User: The target is the protein with UniProt accession P56860.

Target sequence: MMTAEVRTPEQGGGPLTTEPRAPRSAPGHADASAPAFGPETDPRDIIRWALAAHPDLLMPSAFNLNGVVLLDLAAQAGYRGEVVFVDTGYHFPETLATRDRLESRYPELTFVTLNAGASPDDGQTPPDLYASDPDACCAARKVDPLQRYLKEQGPSALLNARSRDQASTRADIPFVEEGGARRRVNPLAHWTREQLEAYAAEHDLPVNPLYFDGFLSIGCWPCTRAVKPGEDARAGRWAGKGKTECGLWQGENKL

Starting antibody Fv: VH: QVQLVQSGAEVKKPGASVKLSCKASGYTFTQYFINWVRQAPGKGLEWIAKINPWGGRTYYNEKFKGRATLTADKSTSTAYMQLSSLRSEDTAVYFCARDIWWYGMDVWGQGTTVTVSS VL: DIVMTQSPSSLSASVGDRVTITCKASQDIRNYVAWYQQKPGKAPKALIYAASSLQSGVPDRFTGSGSGTDFTLTISSLQPEDFADYFCQQYNSEPYTFGGGTKVEIK

A model of the two together, with the target as the first chain:
């Protein structure tokens, strides 16, 4: 059984129609159609819309640059729900420090840490699985814990930090994705890396320090390296393994 | 090579102002805070303030608020501290140091001696 | 303001000795502690960040430990170049504050 650790420090959407989307008919989603959002739409307006349409909205986060920026925008837009982080047992110390700093900065949010197991040697997952079978490692330590939590909580939508500028595999991400178990909202879909960096600097956000050492896409330490000049931002993920996305965005496990 | 190079020594009379500079090289200036820290002769270290060079946002130790003013010039990668209404107690070596929160103040300038005497 | 109480204020030791310096914070600062070395007439040099992580280029005879309120810098085998003043610093919250310093005299 997966354990969830809830940290509650205390205590402590938008009106534009540039391209109307067909209404969804699926039960279990809010019936409100998304407005026609465009590249100049303030992400906070998208978040406000999502909150109004989906009071049960949840935000998964790995606390990368995109995730930290989204978290701040969401807090400004009135998000007061959960921020869900999966502790795989393989995160960089810098990633865990970023989480801790964000918890201190946003006492109005509930940070939920899902544990894949107490440690890599929890008796359930082979210790070296990340090297021998990275897909199975991601499934056991990241995808499965998050999917079980989402099934238990049953949110009708997720607030995701994906943007089109992150990688070629993300080039066509819409603001609102239909299908699957739940709606997925991508308020940063059209933001560039430069816009994200500018926002983070303007607001003194605690960006993972590895980002400034060339780690443009940060995951677990066994599967992450700094990218070379001119490489795709995600080229440092699973280098030499032929893998470019974790299962969170693929097939029936798609969030 | 990451480097912070500070301006030269200053001798001032009480009541005057001083403006110190800290020129950064070898890294992206706008990605790190610049802190100012002083050390009076024979004394410990005292934090004065920091600036985010990207947008100029500043954070001051209340002891110095109203007398210290931090600025940064992105085009020259240079941070400045002006200290006004100088007193003999302000005689110290003034250091700049960069930080990016998790790593602490990892690179320091060589220091600038400010002497305040009548 | 968070007070950093550093001890001892001075010590004398021989080359090869193990040296221990402590800092106590007036409130929980988690692991946001740095340690600095300062030689006469020079700027501080960063040794340790995040209580226990070694700065680049610093010899591994320097060890930081502790969390919460109690922190320790240890030099496992003192070398002649380790004669200096040592300072702890908290960076959990502004204003950042330093310990009073420890003068290490090699004798």
């Amino acid at each position: 059984m997966m354990t969830a650790e809830v940290r509650t420090p205390e205590q402590g959407g938008g009106p534009l129609t540039t391209e109307p989307r067909a209404p969804r008919s699926a039960p279990g989603h809010a019936d409100a159609s998304a407005p026609a959002f465009g590249p100049e739409t303030d992400p906070r307006d998208i978040i406000r819309w999502a909150l109004a349409a989906h009071p049960d909205l949840l935000m998964p986060s790995a606390f990368n640059l995109n995730g930290v920026v989204l978290l701040d925008l969401a807090a400004q837009a009135g998000y007061r729900g959960e921020v869900v982080f999966v502790d795989t047992g393989y995160h960089f110390p810098e990633t865990l420090a970023t989480r801790d700093r964000l918890e201190s900065r946003y006492p109005e949010l509930t940070f939920v840490t899902l544990n894949a197991g107490a440690s890599p040697d929890d008796g359930q997952t082979p210790p070296d699985l990340y090297a021998s079978d990275p897909d199975a490692c991601c499934a056991a330590r990241k995808v499965d814990p998050l999917q079980r939590y989402l099934k238990e909580q049953g949110p009708s939508a997720l607030l995701n930090a994906r943007s089109r500028d992150q990688a070629s595999t993300r080039a066509d991400i819409p603001f609102v994705e239909e299908g699957g178990a739940r709606r997925r909202v991508n308020p940063l879909a059209h933001w560039t890396r430069e816009q994200l960096e500018a926002y983070a600097a303007e607001h003194d956000l605690p960006v993972n320090p590895l980002y400034f050492d060339g780690f443009l896409s940060i995951g677990c330490w066994p599967c992450t390296r700094a990218v070379k000049p001119g490489e795709d931002a995600r080229a440092g993920r699973w280098a030499g393994k032929g893998k470019t996305e974790c299962g969170l965005w693929q097939g029936e496990n798609k969030l | 090579q990451v480097q912070l190079v500070q301006s030269g020594a200053e001798v001032k009379k009480p009541g005057a102002s001083v403006k110190l500079s800290c020129k950064a090289s070898g890294y992206t200036f706008t990605q790190y805070f610049i802190n100012w820290v002083r050390q009076a002769p024979g004394k410990g270290l005292e934090w004065i303030a920091k600036i985010n060079p990207w947008g100029g946002r500043t954070y001051y130790n209340e002891k110095f608020k109203g007398r210290a003013t931090l600025t940064a010039d992105k085009s020259t990668s240079t941070a400045y501290m002006q200290l006004s209404s100088l007193r003999s107690e302000d005689t110290a070596v003034y250091f700049c140091a960069r930080d990016i929160w998790w790593y602490g103040m990892d690179v320091w300038g060589q220091g600038t001696t400010v002497t305040v005497s009548s | 303001d968070i007070v950093m109480t550093q001890s001892p204020s001075s010590l004398s030791a021989s080359v090869g000795d193990r040296v221990t310096i402590t800092c106590k914070a007036s409130q929980d600062i988690r692991n946001y502690v740095a340690w600095y070395q300062q030689k006469p007439g020079k700027a501080p040099k960063a040794l340790i960040y995040a209580a226990s992580s070694l700065q680049s280029g610093v010899p591994d005879r320097f060890t930081g430990s502790g969390s919460g309120t109690d922190f320790t810098l240890t030099i496992s085998s003192l070398q002649p170049e380790d004669f200096a003043d040592y300072f702890c610093q908290q960076y959990n919250s502004e204003p950042y504050t330093f310990g009073g310093g420890t003068k290490v005299e090699i004798k």

Reply: Every structure and effect on binding discussed here is computed, so each is a plausible estimate rather than a measurement.

User: Numbering sequentially along each chain, what does heavy-chain Q31->K do?

Reply: It is predicted to diminish binding. In the parent, this CDR-H1 glutamine rests against target F212. With lysine, the antibody has no reliable placement, so there are no new contacts to interpret. A charge may be a poor neighbour for that aromatic ring. Glutamine stays.

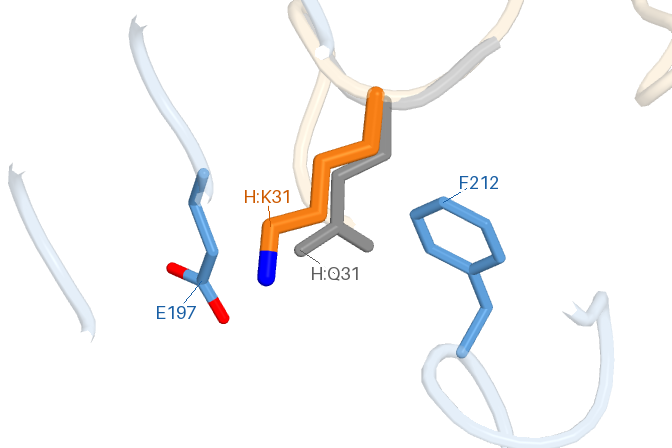
Heavy-chain Q31->K with target E197 and F212, showing the old side chain in gray, the new in orange and target residues in blue. In every panel, a dashed line is a polar contact in that particular model; some don't hold up in repeat predictions, and the text doesn't count them.

User: What about heavy-chain N52->V?

Reply: Predicted affinity falls. This CDR-H2 asparagine hydrogen-bonds to target D204 and the backbone of target A201. Valine's side chain can make neither bond, which may explain the loss, although this design's pose is uncertain. The parent is unchanged.

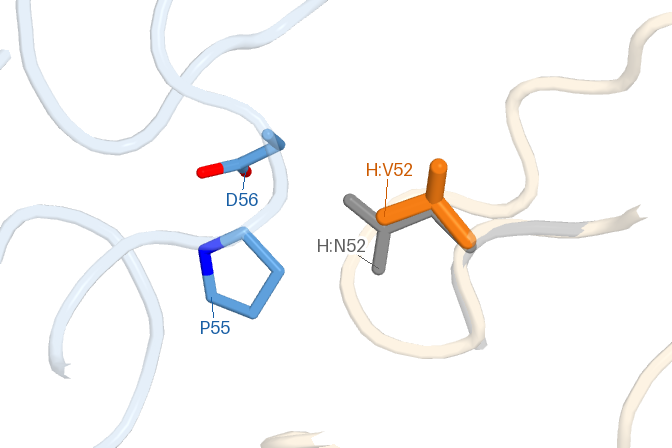
Heavy-chain N52->V with target P55 and D56, the old binder overlaid on the new pose.

User: And heavy-chain Q31->Y?

Reply: Predicted affinity rises sharply, and this design becomes the parent. Tyrosine lies against target F212, as glutamine does, while a hydrogen bond from the backbone of light-chain N92 to target R101 disappears. A broad aromatic ring probably suits the phenylalanine better than flexible, polar glutamine or lysine.

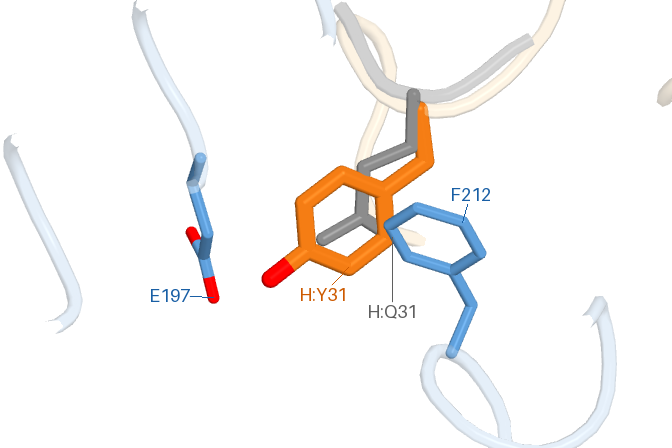
Heavy-chain Q31->Y with target E197 and F212.

User: How does heavy-chain Y103->W fare?

Reply: It is predicted to diminish binding greatly. This CDR-H3 tyrosine hydrogen-bonds to target E94 and nestles against both E94 and P209. Tryptophan is bulkier and lacks the hydroxyl, so it may not fit the same arrangement, but there is no trustworthy pose to confirm that. Tyrosine is kept.

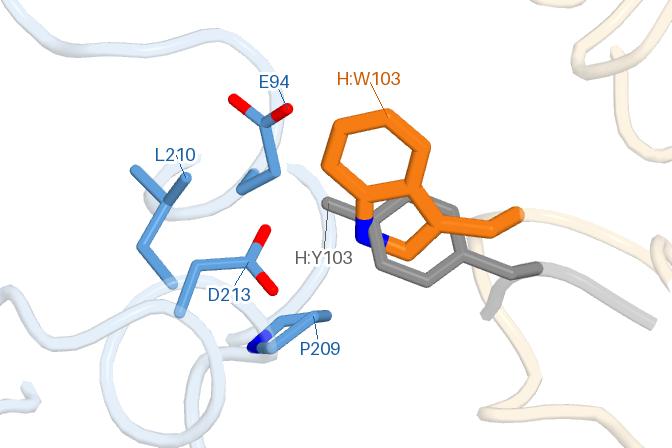
Heavy-chain Y103->W with target E94, P209, L210 and D213.

User: What happens with heavy-chain W54->H?

Reply: Predicted affinity falls steeply. The parent's CDR-H2 tryptophan covers target A198 and A201, whereas the histidine design cannot be placed with confidence. Small alanines leave room for a wide nonpolar ring, and histidine is probably too small and polar to fill it. The substitution is dropped.

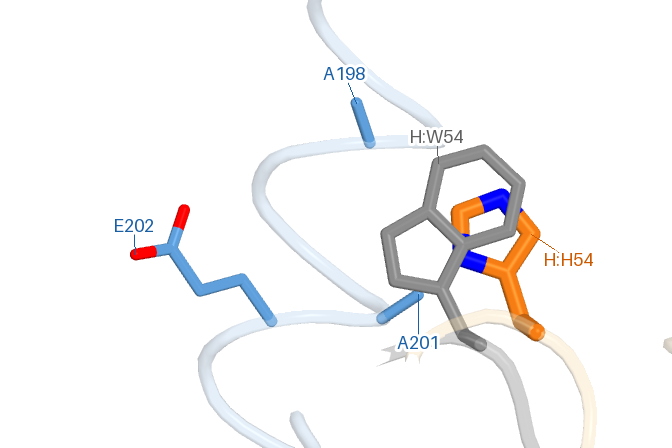
Heavy-chain W54->H with target A198, A201 and E202.

User: What does heavy-chain R57->Y do?

Reply: It is predicted to boost binding and is carried forward. Arginine at this CDR-H2 position forms a salt bridge with target D204 and a hydrogen bond to the backbone of target E202. Tyrosine gives up both and leans against D204 instead.

Nearby, heavy-chain W54 trades target A198 for E197, A200 and V207. Heavy-chain N52 loses its bond to target A201, and heavy-chain W101 leaves target P206. Better seating of the CDR-H2 rings may outweigh the lost polar contacts, since an exposed salt bridge often adds little in water.

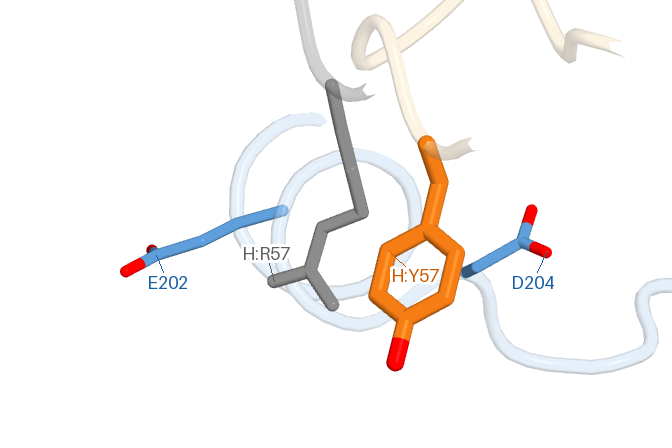
Heavy-chain R57->Y with target E202 and D204.

User: What about heavy-chain W54->R together with heavy-chain I100->F?

Reply: Predicted affinity falls far below the parent's, so neither is kept. In the parent, heavy-chain W54 spans target E197, A200, A201, V207 and F212, while heavy-chain I100 in CDR-H3 touches target P209 and F212. The new design has no dependable pose. Losing the tryptophan is a plausible cause, but the two effects cannot be separated.

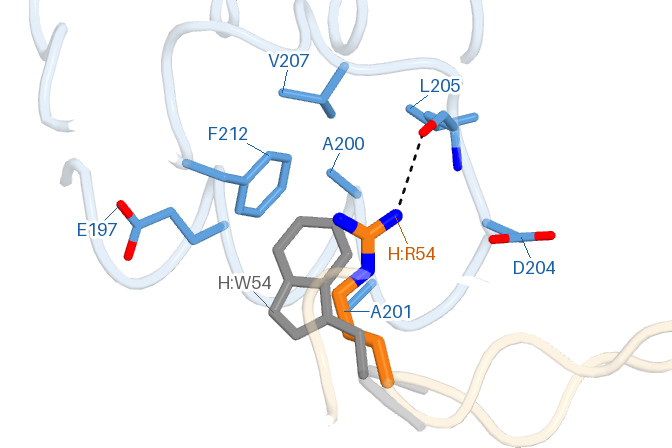
Heavy-chain W54->R with target E197, A200, A201, D204, L205, V207 and F212.

User: And heavy-chain F33->Y with heavy-chain I100->R?

Reply: Together they are predicted to boost binding, and both enter the parent. In CDR-H1, phenylalanine only grazes target D204, whereas tyrosine presses against it and adds a hydrogen bond. Arginine keeps isoleucine's contacts with target P209 and F212, hydrogen-bonds to the P209 backbone and forms a salt bridge with target D213. Light-chain R30 also gains a salt bridge to target E103.

Each substitution appears to preserve a packing surface while adding a polar tip suited to a nearby acid. Neither appears alone, so the credit belongs to the pair.

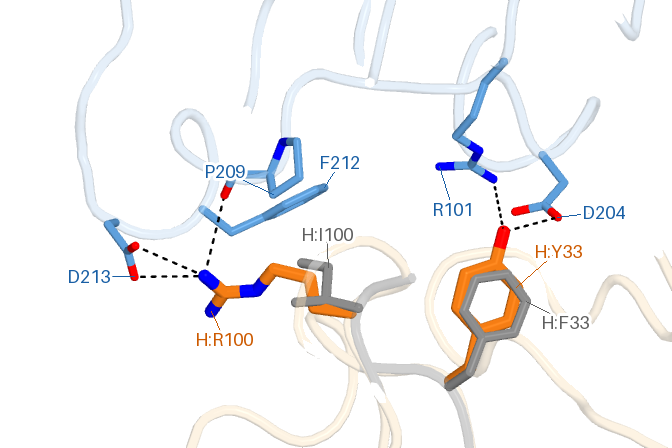
Heavy-chain I100->R and F33->Y with target R101, D204, P209, F212 and D213.

User: How does heavy-chain W102->Y compare?

Reply: Predicted affinity is essentially unchanged. Either ring at this CDR-H3 position sits on target P93, E94 and A97, suggesting that this helical patch does not need tryptophan's full size. The parent keeps tryptophan.

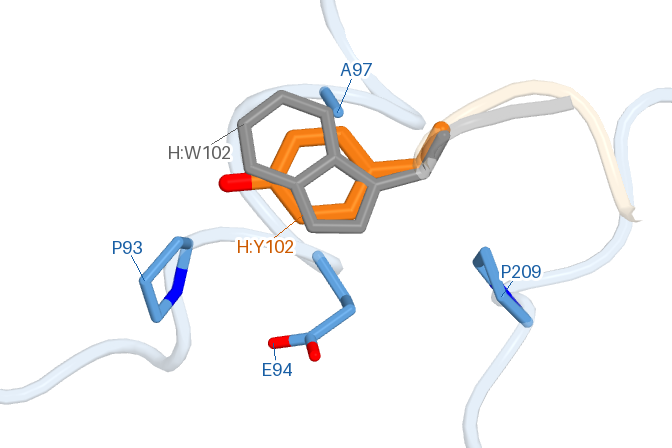
Heavy-chain W102->Y with target P93, E94, A97 and P209.

User: What comes of heavy-chain W54->I?

Reply: This substitution is predicted to diminish binding and is set aside. Of tryptophan's target partners, E197, A200, A201, V207 and F212, isoleucine reaches only A201. Target P209 also loses its hydrogen bond from heavy-chain R100 and its contact with heavy-chain Y103. Hydrophobicity alone seems insufficient here, and the histidine result also fits a need for a large ring.

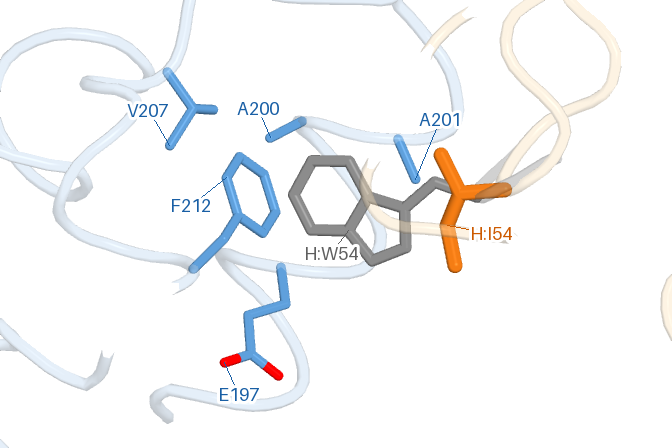
Heavy-chain W54->I with target E197, A200, A201, V207 and F212.

User: And heavy-chain W102->F?

Reply: Predicted affinity rises slightly, making this design the parent. Phenylalanine touches target P93, E94 and A97, just as tryptophan and tyrosine do. A single ring seems to suffice, but the contacts do not explain phenylalanine's small edge.

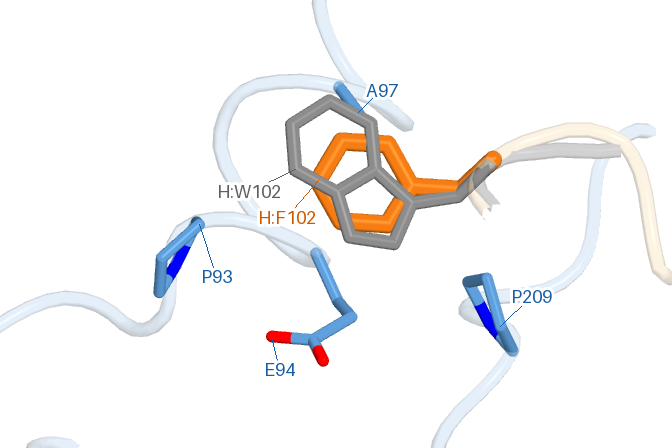
Heavy-chain W102->F with target P93, E94, A97 and P209.

User: What does heavy-chain W101->L do?

Reply: It is predicted to diminish binding severely. This CDR-H3 tryptophan lies along a target helix at A97 and R101, while leucine merely brushes R101. Heavy-chain Y33 also stops packing against target D204, and heavy-chain R100 loses its hydrogen bond to target P209.

New contacts from heavy-chain Y57 to target E202, and from the backbone of light-chain Y91 to target R101, do not compensate. Leucine probably lacks the reach and flat surface to cover the helix. Tryptophan stays.

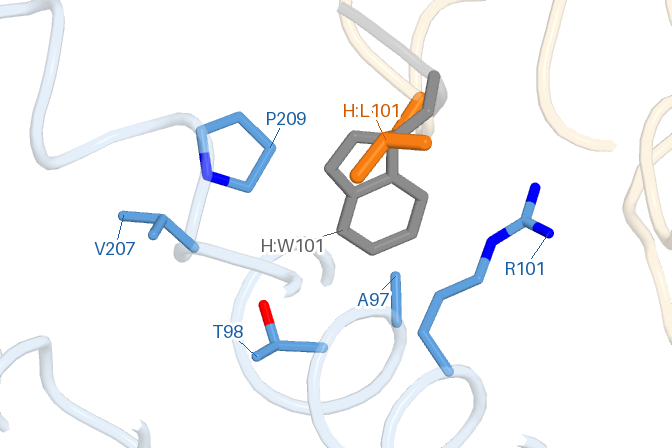
Heavy-chain W101->L with target A97, T98, R101, V207 and P209.

User: How about heavy-chain R100->D?

Reply: Predicted affinity falls by a wide margin. Arginine's contacts with target P209, F212 and D213 all vanish, and aspartate pairs with target R237 instead. Heavy-chain Y103 no longer packs against target E94 and P209, and it bonds to the backbone of target R234. Heavy-chain Y32 gains a hydrogen bond to target R237, and heavy-chain W101 touches target P206.

A short acid probably cannot cover the nonpolar patch and may be repelled by target D213, so a new salt bridge is no guarantee of improvement. Arginine is retained.

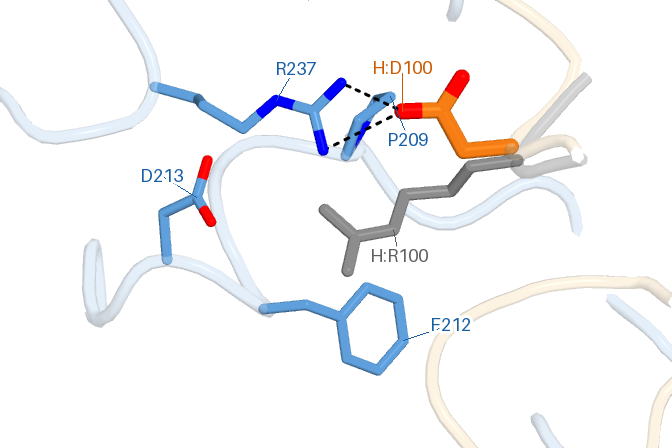
Heavy-chain R100->D with target P209, F212, D213 and R237.

User: What happens with heavy-chain Y31->T plus heavy-chain F102->R?

Reply: The pair is predicted to diminish binding greatly, and the parent stands. It removes one ring from target F212 and another from target P93, E94 and A97, and no convincing pose emerges. Lost aromatic packing is a reasonable explanation, though either substitution or both could be responsible.

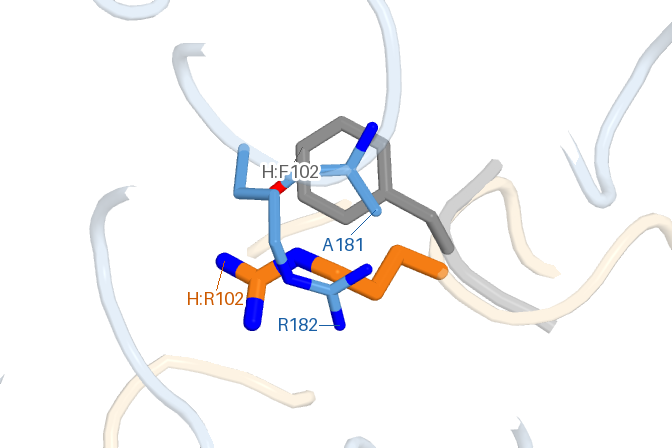
Heavy-chain F102->R with target A181 and R182, the old binder overlaid on the new pose.

User: Which design ranks highest overall?

Reply: The one carrying heavy-chain Q31->Y, F33->Y, R57->Y, I100->R and W102->F. Its predicted affinity is far above the starting design's, and its interface is modelled with confidence.

Its sequence is: VH: QVQLVQSGAEVKKPGASVKLSCKASGYTFTYYYINWVRQAPGKGLEWIAKINPWGGYTYYNEKFKGRATLTADKSTSTAYMQLSSLRSEDTAVYFCARDRWFYGMDVWGQGTTVTVSS VL: DIVMTQSPSSLSASVGDRVTITCKASQDIRNYVAWYQQKPGKAPKALIYAASSLQSGVPDRFTGSGSGTDFTLTISSLQPEDFADYFCQQYNSEPYTFGGGTKVEIK

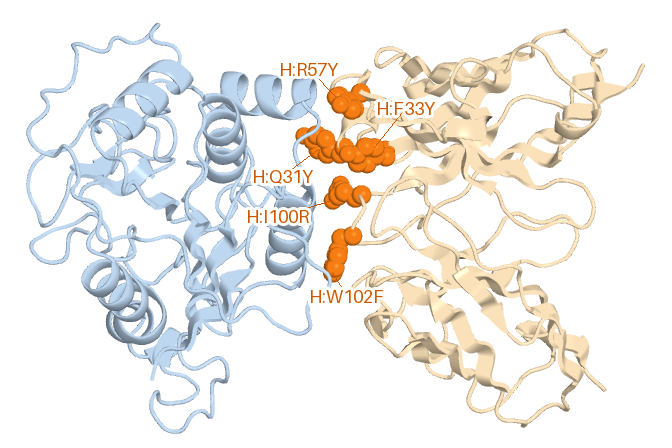
The whole final complex, with the target in pale blue, the binder in pale orange and side chains that differ from the start as orange spheres.

User: What does this target want from a binder?

Reply: The predictions favor aromatic side chains laid over its helices, with hydrogen-bond donors facing its acids. On the heavy chain, that means tyrosine at 31 against target F212, tryptophan at 54 across the patch around target A201, and tryptophan at 101 over target A97 and R101. Heavy-chain position 102 accepts tryptophan, tyrosine or phenylalanine, with a slight preference for phenylalanine.

Target D204 takes hydrogen bonds from heavy-chain Y33, N52 and Y59, with heavy-chain Y57 packed alongside. Target E94 pairs with heavy-chain Y103, and heavy-chain R100 reaches across target P209 and F212 to D213. Light-chain R30 and Y32 add contacts around target D100, though no substitution tests them or heavy-chain Y59.

In the heavy chain, the predictions argue against smaller side chains at 54 or 101, lysine at 31, valine at 52, aspartate at 100 and tryptophan at 103.